The target is a hotdog fold domain-containing protein from Megasphaera.

Target sequence: MTTACMAALSVRFLAKSWGTYVFKKTGMPAYTADLHIRFREAVPIGEEIRVVGRLKSQRNRLYLMEGIVYKATGAVAATAEAKLMAEK

Starting binder sequence: GPDESGLTPSDIEADPEGRRYRFEVRPAGREPVEVTAERTAPNTLILTVPKEHVDPDVFDQAIAVVLFNFGSEIRVRPSKDPRQLIVIIN

Here is the predicted structure of the unmutated complex.
Amino acid sequence: MTTACMAALSVRFLAKSWGTYVFKKTGMPAYTADLHIRFREAVPIGEEIRVVGRLKSQRNRLYLMEGIVYKATGAVAATAEAKLMAEK
Amino acid sequence: GPDESGLTPSDIEADPEGRRYRFEVRPAGREPVEVTAERTAPNTLILTVPKEHVDPDVFDQAIAVVLFNFGSEIRVRPSKDPRQLIVIIN
């Protein structure tokens, strides 16, 4: 398993976890309407990473989520943006 | 299933004092793996996976679970114990 794979997996599982975030916030299930992932730099196995997952914006039932993985150097290793729609 | 939807908000079991947590992750094509987290400081969790399930997929899933249940930003550091990761929550 390469470090690029590890960063990729972290971003994918951030996207999967965003439905849980929206459900906790609203009490309503949500589905991923859009997901965009970019890989920029490899992260060597065993290096410290910083993982940010946040709500960028919300409009009605639409939640725009951002995930970012940083290397210890501060360089961006991977990003994800997702649009989630809360039901009803 | 429930894993796909992210609709199971009770995926983390916590002791009454909030010092130990248990949850499952599902690595692709394998049985669920139980991960434990132990709080060693107010903002620090030690994640432990079973010895036979140490691999990046398991750890990456555990990291995501911690991020969305405990904060919006974490730092993840290696441990001398290969079964463990150190997670600092901001």

All structures and outcomes here are computed rather than measured, so read every effect on binding as a prediction.

## Trial 1: E73D

Q: Binder E73, on a strand, lies against target R50 and V52 and forms a salt bridge with R50. What does shortening it with E73D do?

A: It comes out ahead in the prediction and becomes the running best. D73 keeps the salt bridge and the V52 contact, while binder L67 gains contact with target V51. The shorter acid may let the chains settle closer together.

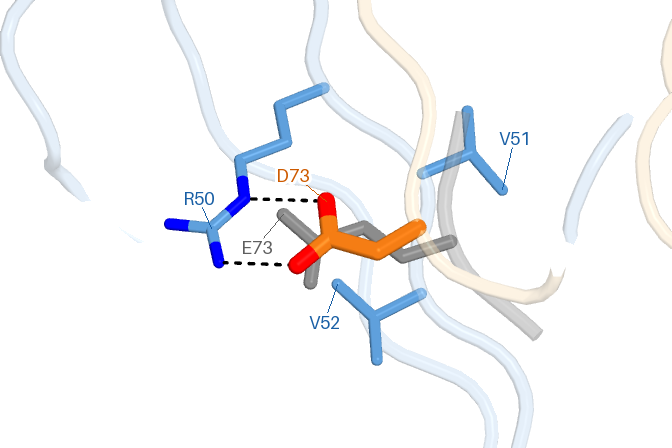
E73D beside target R50, V51 and V52, with the old side chain gray, the new one orange and target residues blue. Each close-up shows one of several predicted models, with close polar atoms joined by dashes; the description keeps to bonds found in a majority of the models.

## Trial 2: S5Y, S72A, N90Q

Q: In the binder's loops, S5 grazes target K16, S72 shares a backbone hydrogen bond with target G53, and N90 brushes target R50. How do S5Y, S72A and N90Q fare together?

A: They fall far behind in the prediction and are dropped. No reliable bound arrangement emerges, so contacts cannot show which substitution is responsible.

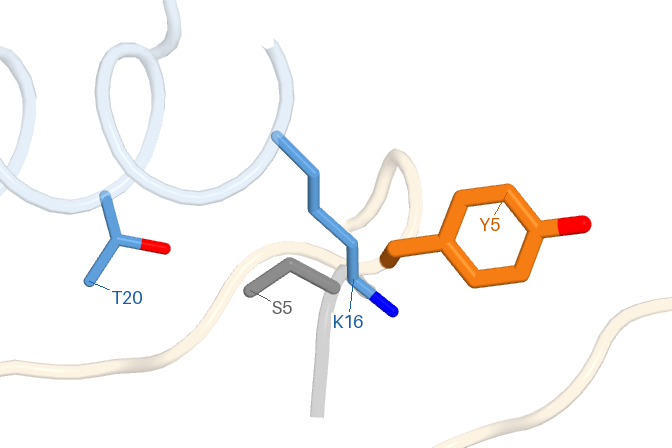
S5Y with target K16 and T20.

## Trial 3: L7F, D60Y, D73E

Q: Binder loop residue L7 has no stable contact. Helix residue D60 touches target M6, L9 and F13 and hydrogen-bonds to S10, while binder D73 pairs with target R50. What follows from L7F, D60Y and D73E?

A: The combination underperforms in silico and is set aside. F7 reaches target S17. Y60 keeps the hydrophobic neighbors but trades the S10 hydrogen bonds for one to the M6 backbone. Binder P56 and L67 lose target C5 and V51, respectively. Reversing trial 1 probably explains part of the loss.

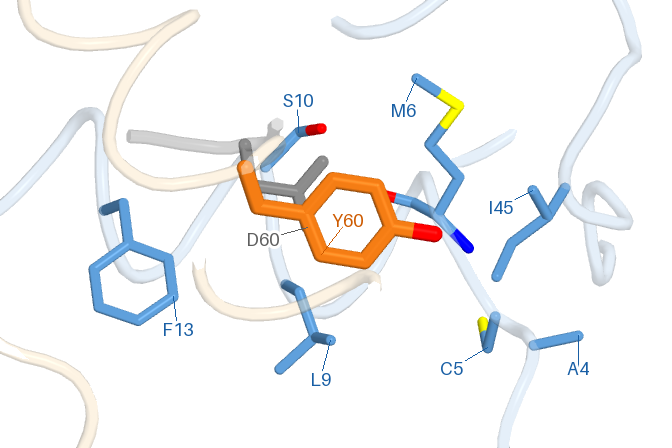
D60Y among target residues including M6, L9, S10 and F13.

## Trial 4: L67I, V76M

Q: On the binder's helix, L67 rests against target L14 and V51. On its strand, V76 touches target M6 and I49 and pairs with the I49 backbone. What happens with L67I and V76M?

A: They are expected to hurt greatly and are not kept. The binder has no dependable placement. Both substitutions remain hydrophobic, so shape may matter at one or both positions.

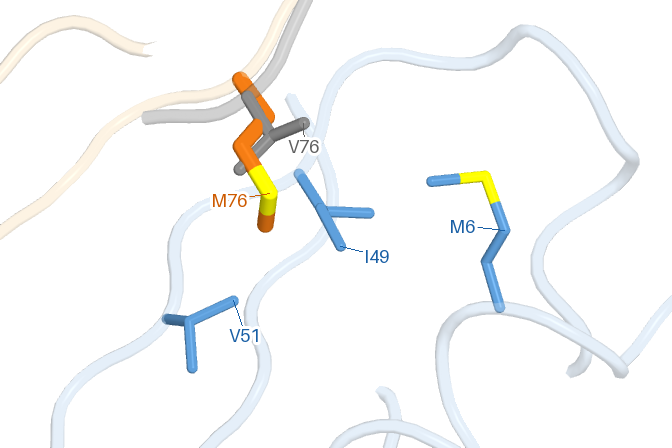
V76M laid onto the earlier design's pose, with target M6, I49 and V51.

## Trial 5: I63Q, N69E, R75Q

Q: Binder helix residue I63 lightly touches target M6, S10 and V51, N69 grazes target K24, and strand residue R75 lies against target R50. Do I63Q, N69E and R75Q help or hurt?

A: They underperform badly in silico, with no convincing complex, and the running best stands. A polar group near hydrophobic target residues could be costly, as could the altered charge, but neither is tested alone.

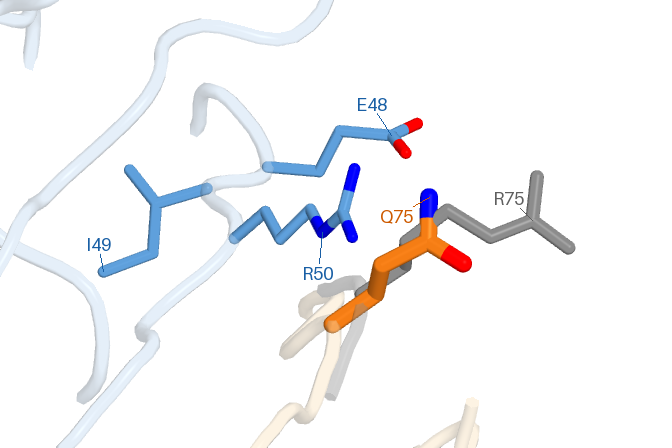
R75Q with target E48, I49 and R50.

## Trial 6: R77K

Q: Binder strand residue R77 lies against target E48 and forms a salt bridge with it. What does R77K change?

A: The prediction is about level, so R77 stays. K77 still touches E48 without the salt bridge, and binder P56 loses target C5. That particular bridge appears dispensable here.

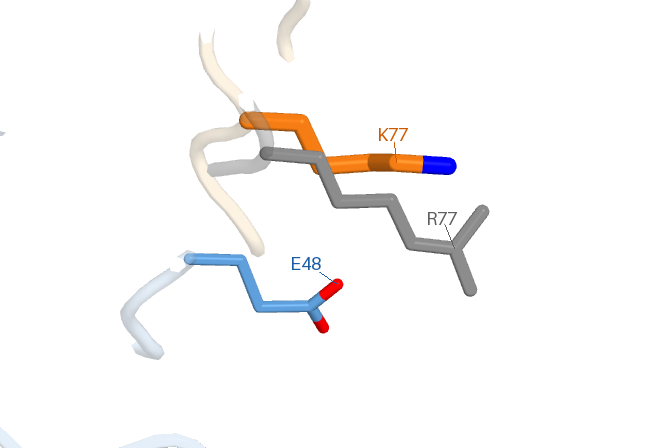
R77K beside target E48.

## Trial 7: Q61T

Q: Binder helix residue Q61 leans on target F13. How does Q61T compare?

A: It comes out behind in the prediction and is dropped. T61 hardly reaches F13, and binder P56 loses target C5. Threonine's shorter reach is a likely cause, and its branching near the backbone also tends to suit helices poorly.

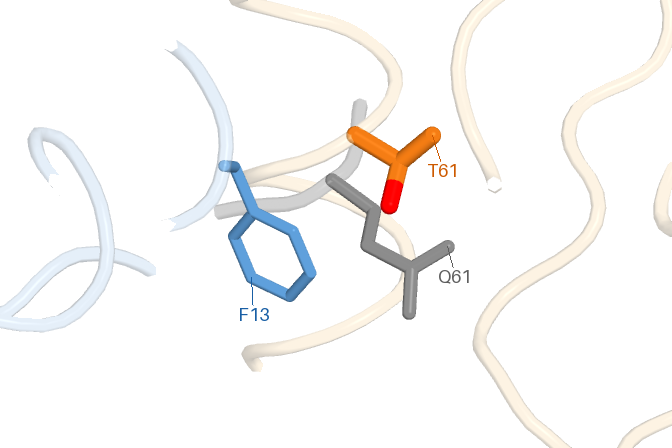
Q61T beside target F13.

## Trial 8: L7E

Q: Binder loop residue L7 has no lasting partner on the target. What does adding a charge with L7E do?

A: It makes little difference in silico, and L7 is retained. E7 only skims target G19, T20 and F23, probably too lightly to matter.

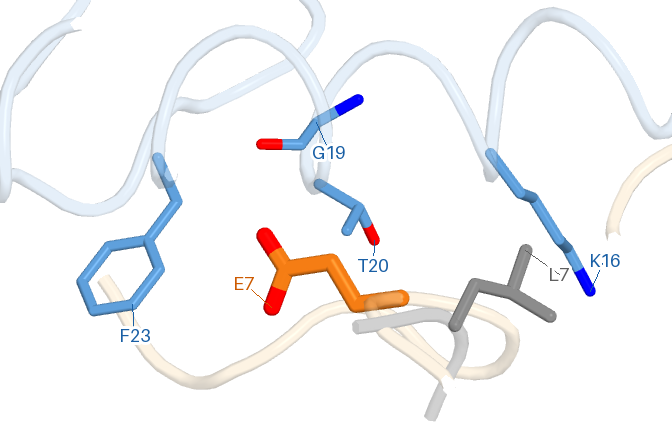
L7E near target K16, G19, T20 and F23, with the old binder laid onto the new pose.

## Trial 9: D60L, Q61D, D73E

Q: Binder D60 hydrogen-bonds to target S10 amid M6, L9 and F13. Binder Q61 also touches F13, and D73 pairs with target R50. What comes of D60L, Q61D and D73E?

A: The prediction puts this variant far behind, and it is discarded. Its position on the target is uncertain. Leucine cannot make the side-chain hydrogen bonds of D60, and D73E undoes an earlier gain, but the blame cannot be divided.

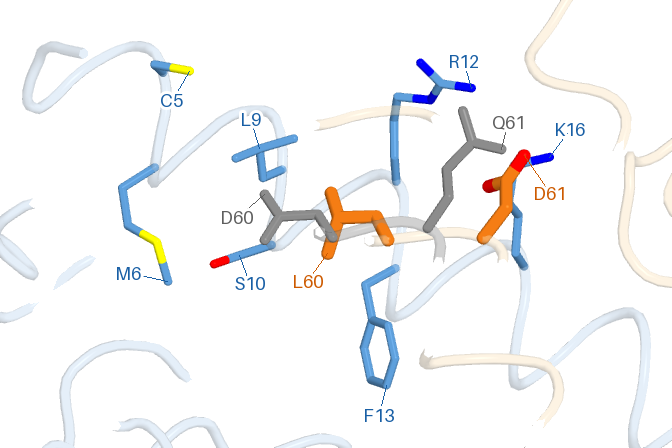
D60L and Q61D with target residues including S10, R12, F13 and K16.

## Trial 10: D60E, F68N, N72 for S72

Q: Binder D60 hydrogen-bonds to target S10, helix residue F68 sits against target L14, S17 and W18, and loop residue S72 pairs with the target G53 backbone. How do D60E, F68N and S72N fare?

A: Together they outperform the running best in silico and are carried forward. E60 keeps target L9 and F13 but leaves M6 and S10. N68 touches target S17 and T20 and hydrogen-bonds to the S17 backbone, while N72 adds a side-chain bond to the G53 backbone. Amides satisfying exposed backbone groups may explain the gain, though no substitution is isolated.

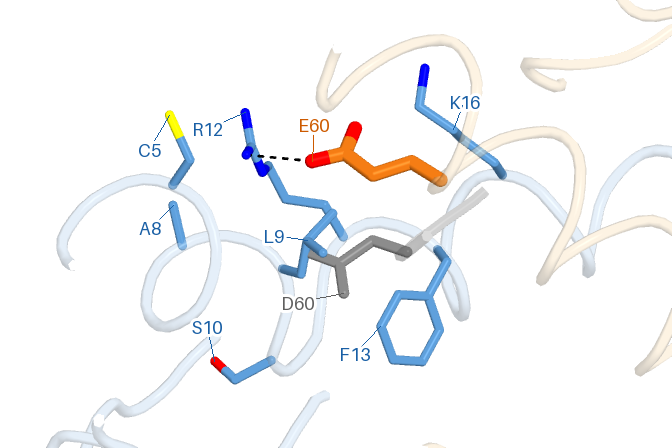
D60E with target residues including L9, S10, R12 and F13.

## Trial 11: P2V, E60I

Q: Binder loop residue P2 brushes target A30 and E87, and E60 rests on target L9 and F13. What is the effect of P2V with E60I?

A: The pair is expected to hurt and is left out. V2 grazes target Y31, I60 touches target R12 and F13, and binder P9 loses target T20. Removing an acid near positively charged R12 is a plausible cost, although P2V may contribute.

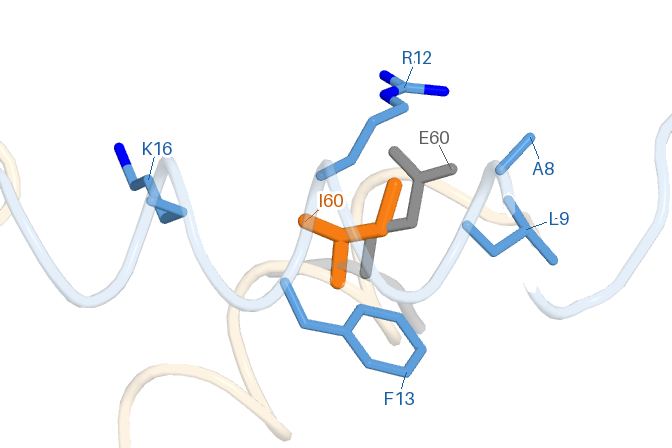
E60I with target residues including L9, R12 and F13.

## Trial 12: A64D, R77K

Q: Binder helix residue A64 nestles against target K16 and S17, and R77 forms a salt bridge with target E48. Where do A64D and R77K leave the design?

A: It lands far behind in the prediction, so neither is kept. D64 touches target F13 and K16 and hydrogen-bonds to the S17 backbone. K77 loses the salt bridge, and binder R75 loses contact with E48. Since R77K alone is neutral in trial 6, suspicion falls on A64D, which may bury a charge in a tight space.

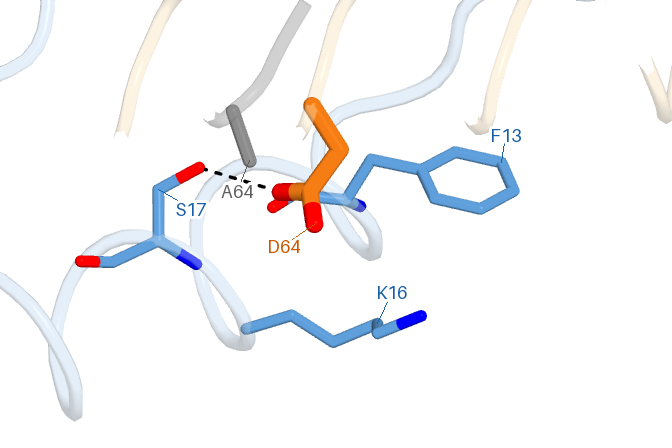
A64D with target F13, K16 and S17.

## Trial 13: N68Y

Q: Binder N68 touches target S17 and T20 and hydrogen-bonds to the S17 backbone. What if N68Y puts a ring back at this helix position?

A: It underperforms by a wide margin in silico, and N68 stays. Y68 lies against target Y21 and gives up the asparagine's contacts. Together with trial 10, this suggests that a compact hydrogen-bonding group suits the site better than an aromatic ring.

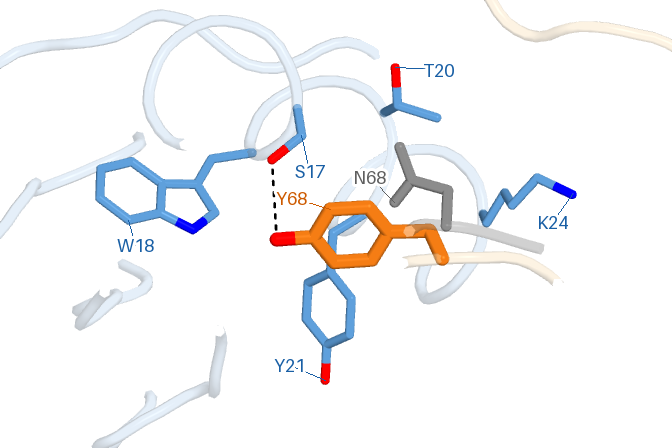
N68Y with target residues including S17, T20 and Y21.

## Trial 14: E4Q

Q: Binder loop residue E4 makes no consistent target contact. Does removing its charge with E4Q matter?

A: It is expected neither to help nor to hurt, so E4 remains. Q4 also finds no partner, and binder P9 loses target T20 at no apparent cost.

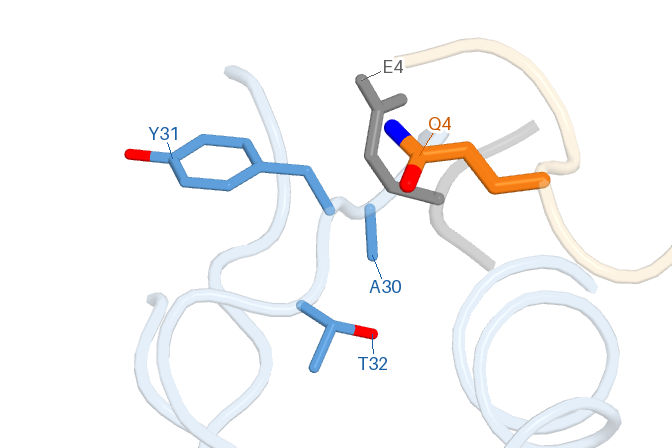
E4Q with target A30, Y31 and T32.

## Trial 15: N72A, R77D

Q: Binder N72 hydrogen-bonds to target G53 through both backbone and side chain, and R77 pairs with target E48. What do N72A and R77D do?

A: They come out far behind in the prediction and are rejected, with no trustworthy bound structure. Alanine cannot make the side-chain bond, and aspartate would probably repel E48. Either could unsettle the strand pairing.

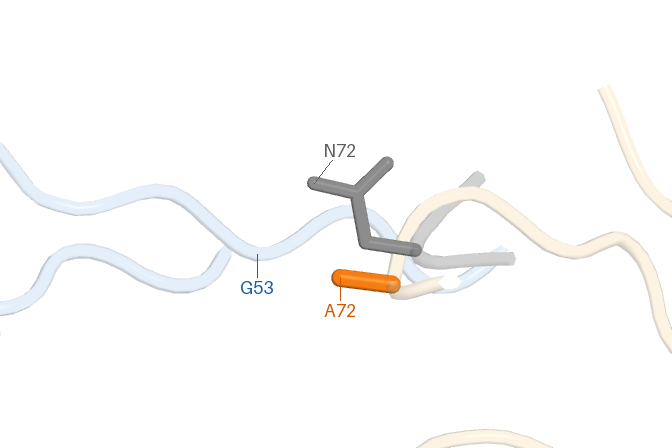
N72A beside target G53.

## Trial 16: P56E, Q61D

Q: On the binder's helix, P56 touches target C5, and Q61 now lightly meets target K16. How do P56E and Q61D compare?

A: They come out ahead in the prediction and join the running best. E56 touches target M6, and D61 forms a salt bridge with K16. Binder A64 gains target F13, N68 bonds to the target Y21 backbone, and N72 settles against target G53, while binder P9 loses target T20.

The new charge pair is a plausible contributor, though it is not isolated. Q61D also appears in the poor result of trial 9, but with different companions and in a design where Q61 faces F13, so its value may depend on context.

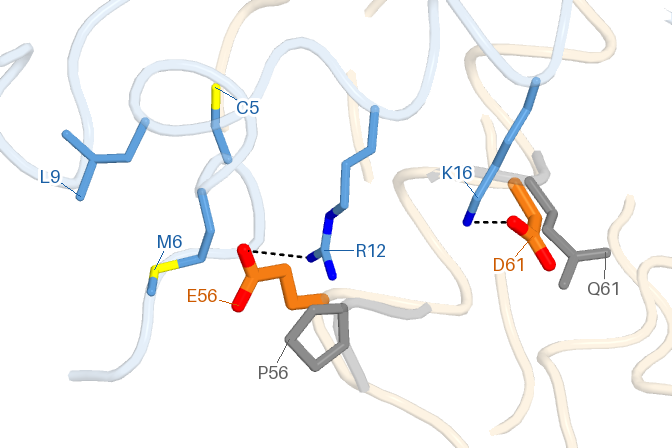
P56E and Q61D with target residues including C5, M6 and K16.

## Trial 17: V87I, I88T

Q: Binder V87 and I88 sit on the C-terminal strand without regular target contact. What changes with V87I and I88T?

A: The design holds about even in silico, and the running best is unchanged. Neither new residue engages the target, which probably explains the tie.

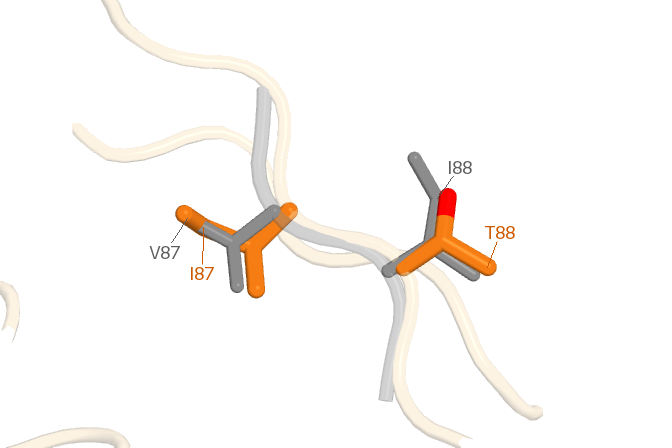
V87I and I88T, with no target residue close enough to be drawn.

## The overall best

The design from trial 16 is the overall best, far ahead of the start in the prediction. It carries P56E, D60E, Q61D, F68N, S72N and E73D.

Final binder sequence: GPDESGLTPSDIEADPEGRRYRFEVRPAGREPVEVTAERTAPNTLILTVPKEHVDEDVFEDAIAVVLNNFGNDIRVRPSKDPRQLIVIIN

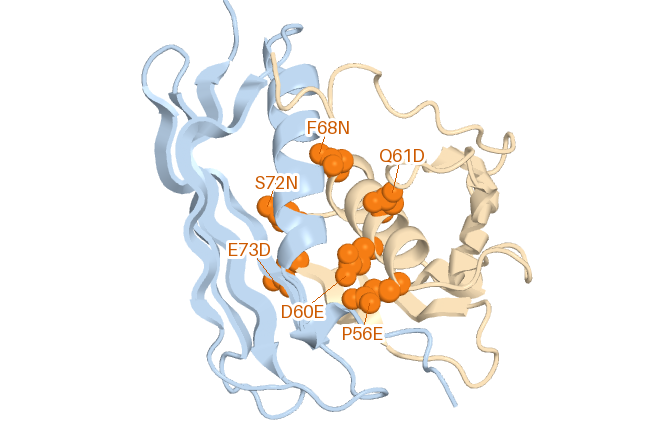
The whole final complex, with the target pale blue, the binder pale orange and side chains that differ from the start as orange spheres.

## What this target wants

The predictions favor a binder that pairs with the target's strand, using the backbones of N72, I74 and V76 against target G53, V51 and I49. Matching charges line this pairing: a short acid at binder 73 meets target R50, and basic residues at 75 and 77 meet target E48. Lysine serves about as well as arginine at 77.

On the binder's helix, they favor a hydrophobic center, with I63, small A64 and L67 against target F13. Around it, acids at binder 57 and 60 pair with target R12, and an acid at 61 pairs with target K16. Asparagines supply hydrogen bonds, from binder 68 to the target S17 and Y21 backbone and from 69 to target K24.

The predictions disfavor tyrosine at binder 68, threonine at 61 and probably a charge at 64. Combined substitutions give less certain warnings against hydrophobic residues at 60, alanine at 72, an acid at 77 and reshaping L67 and V76. The substitutions tried at binder 4, 7, 87 and 88 bring no predicted gain.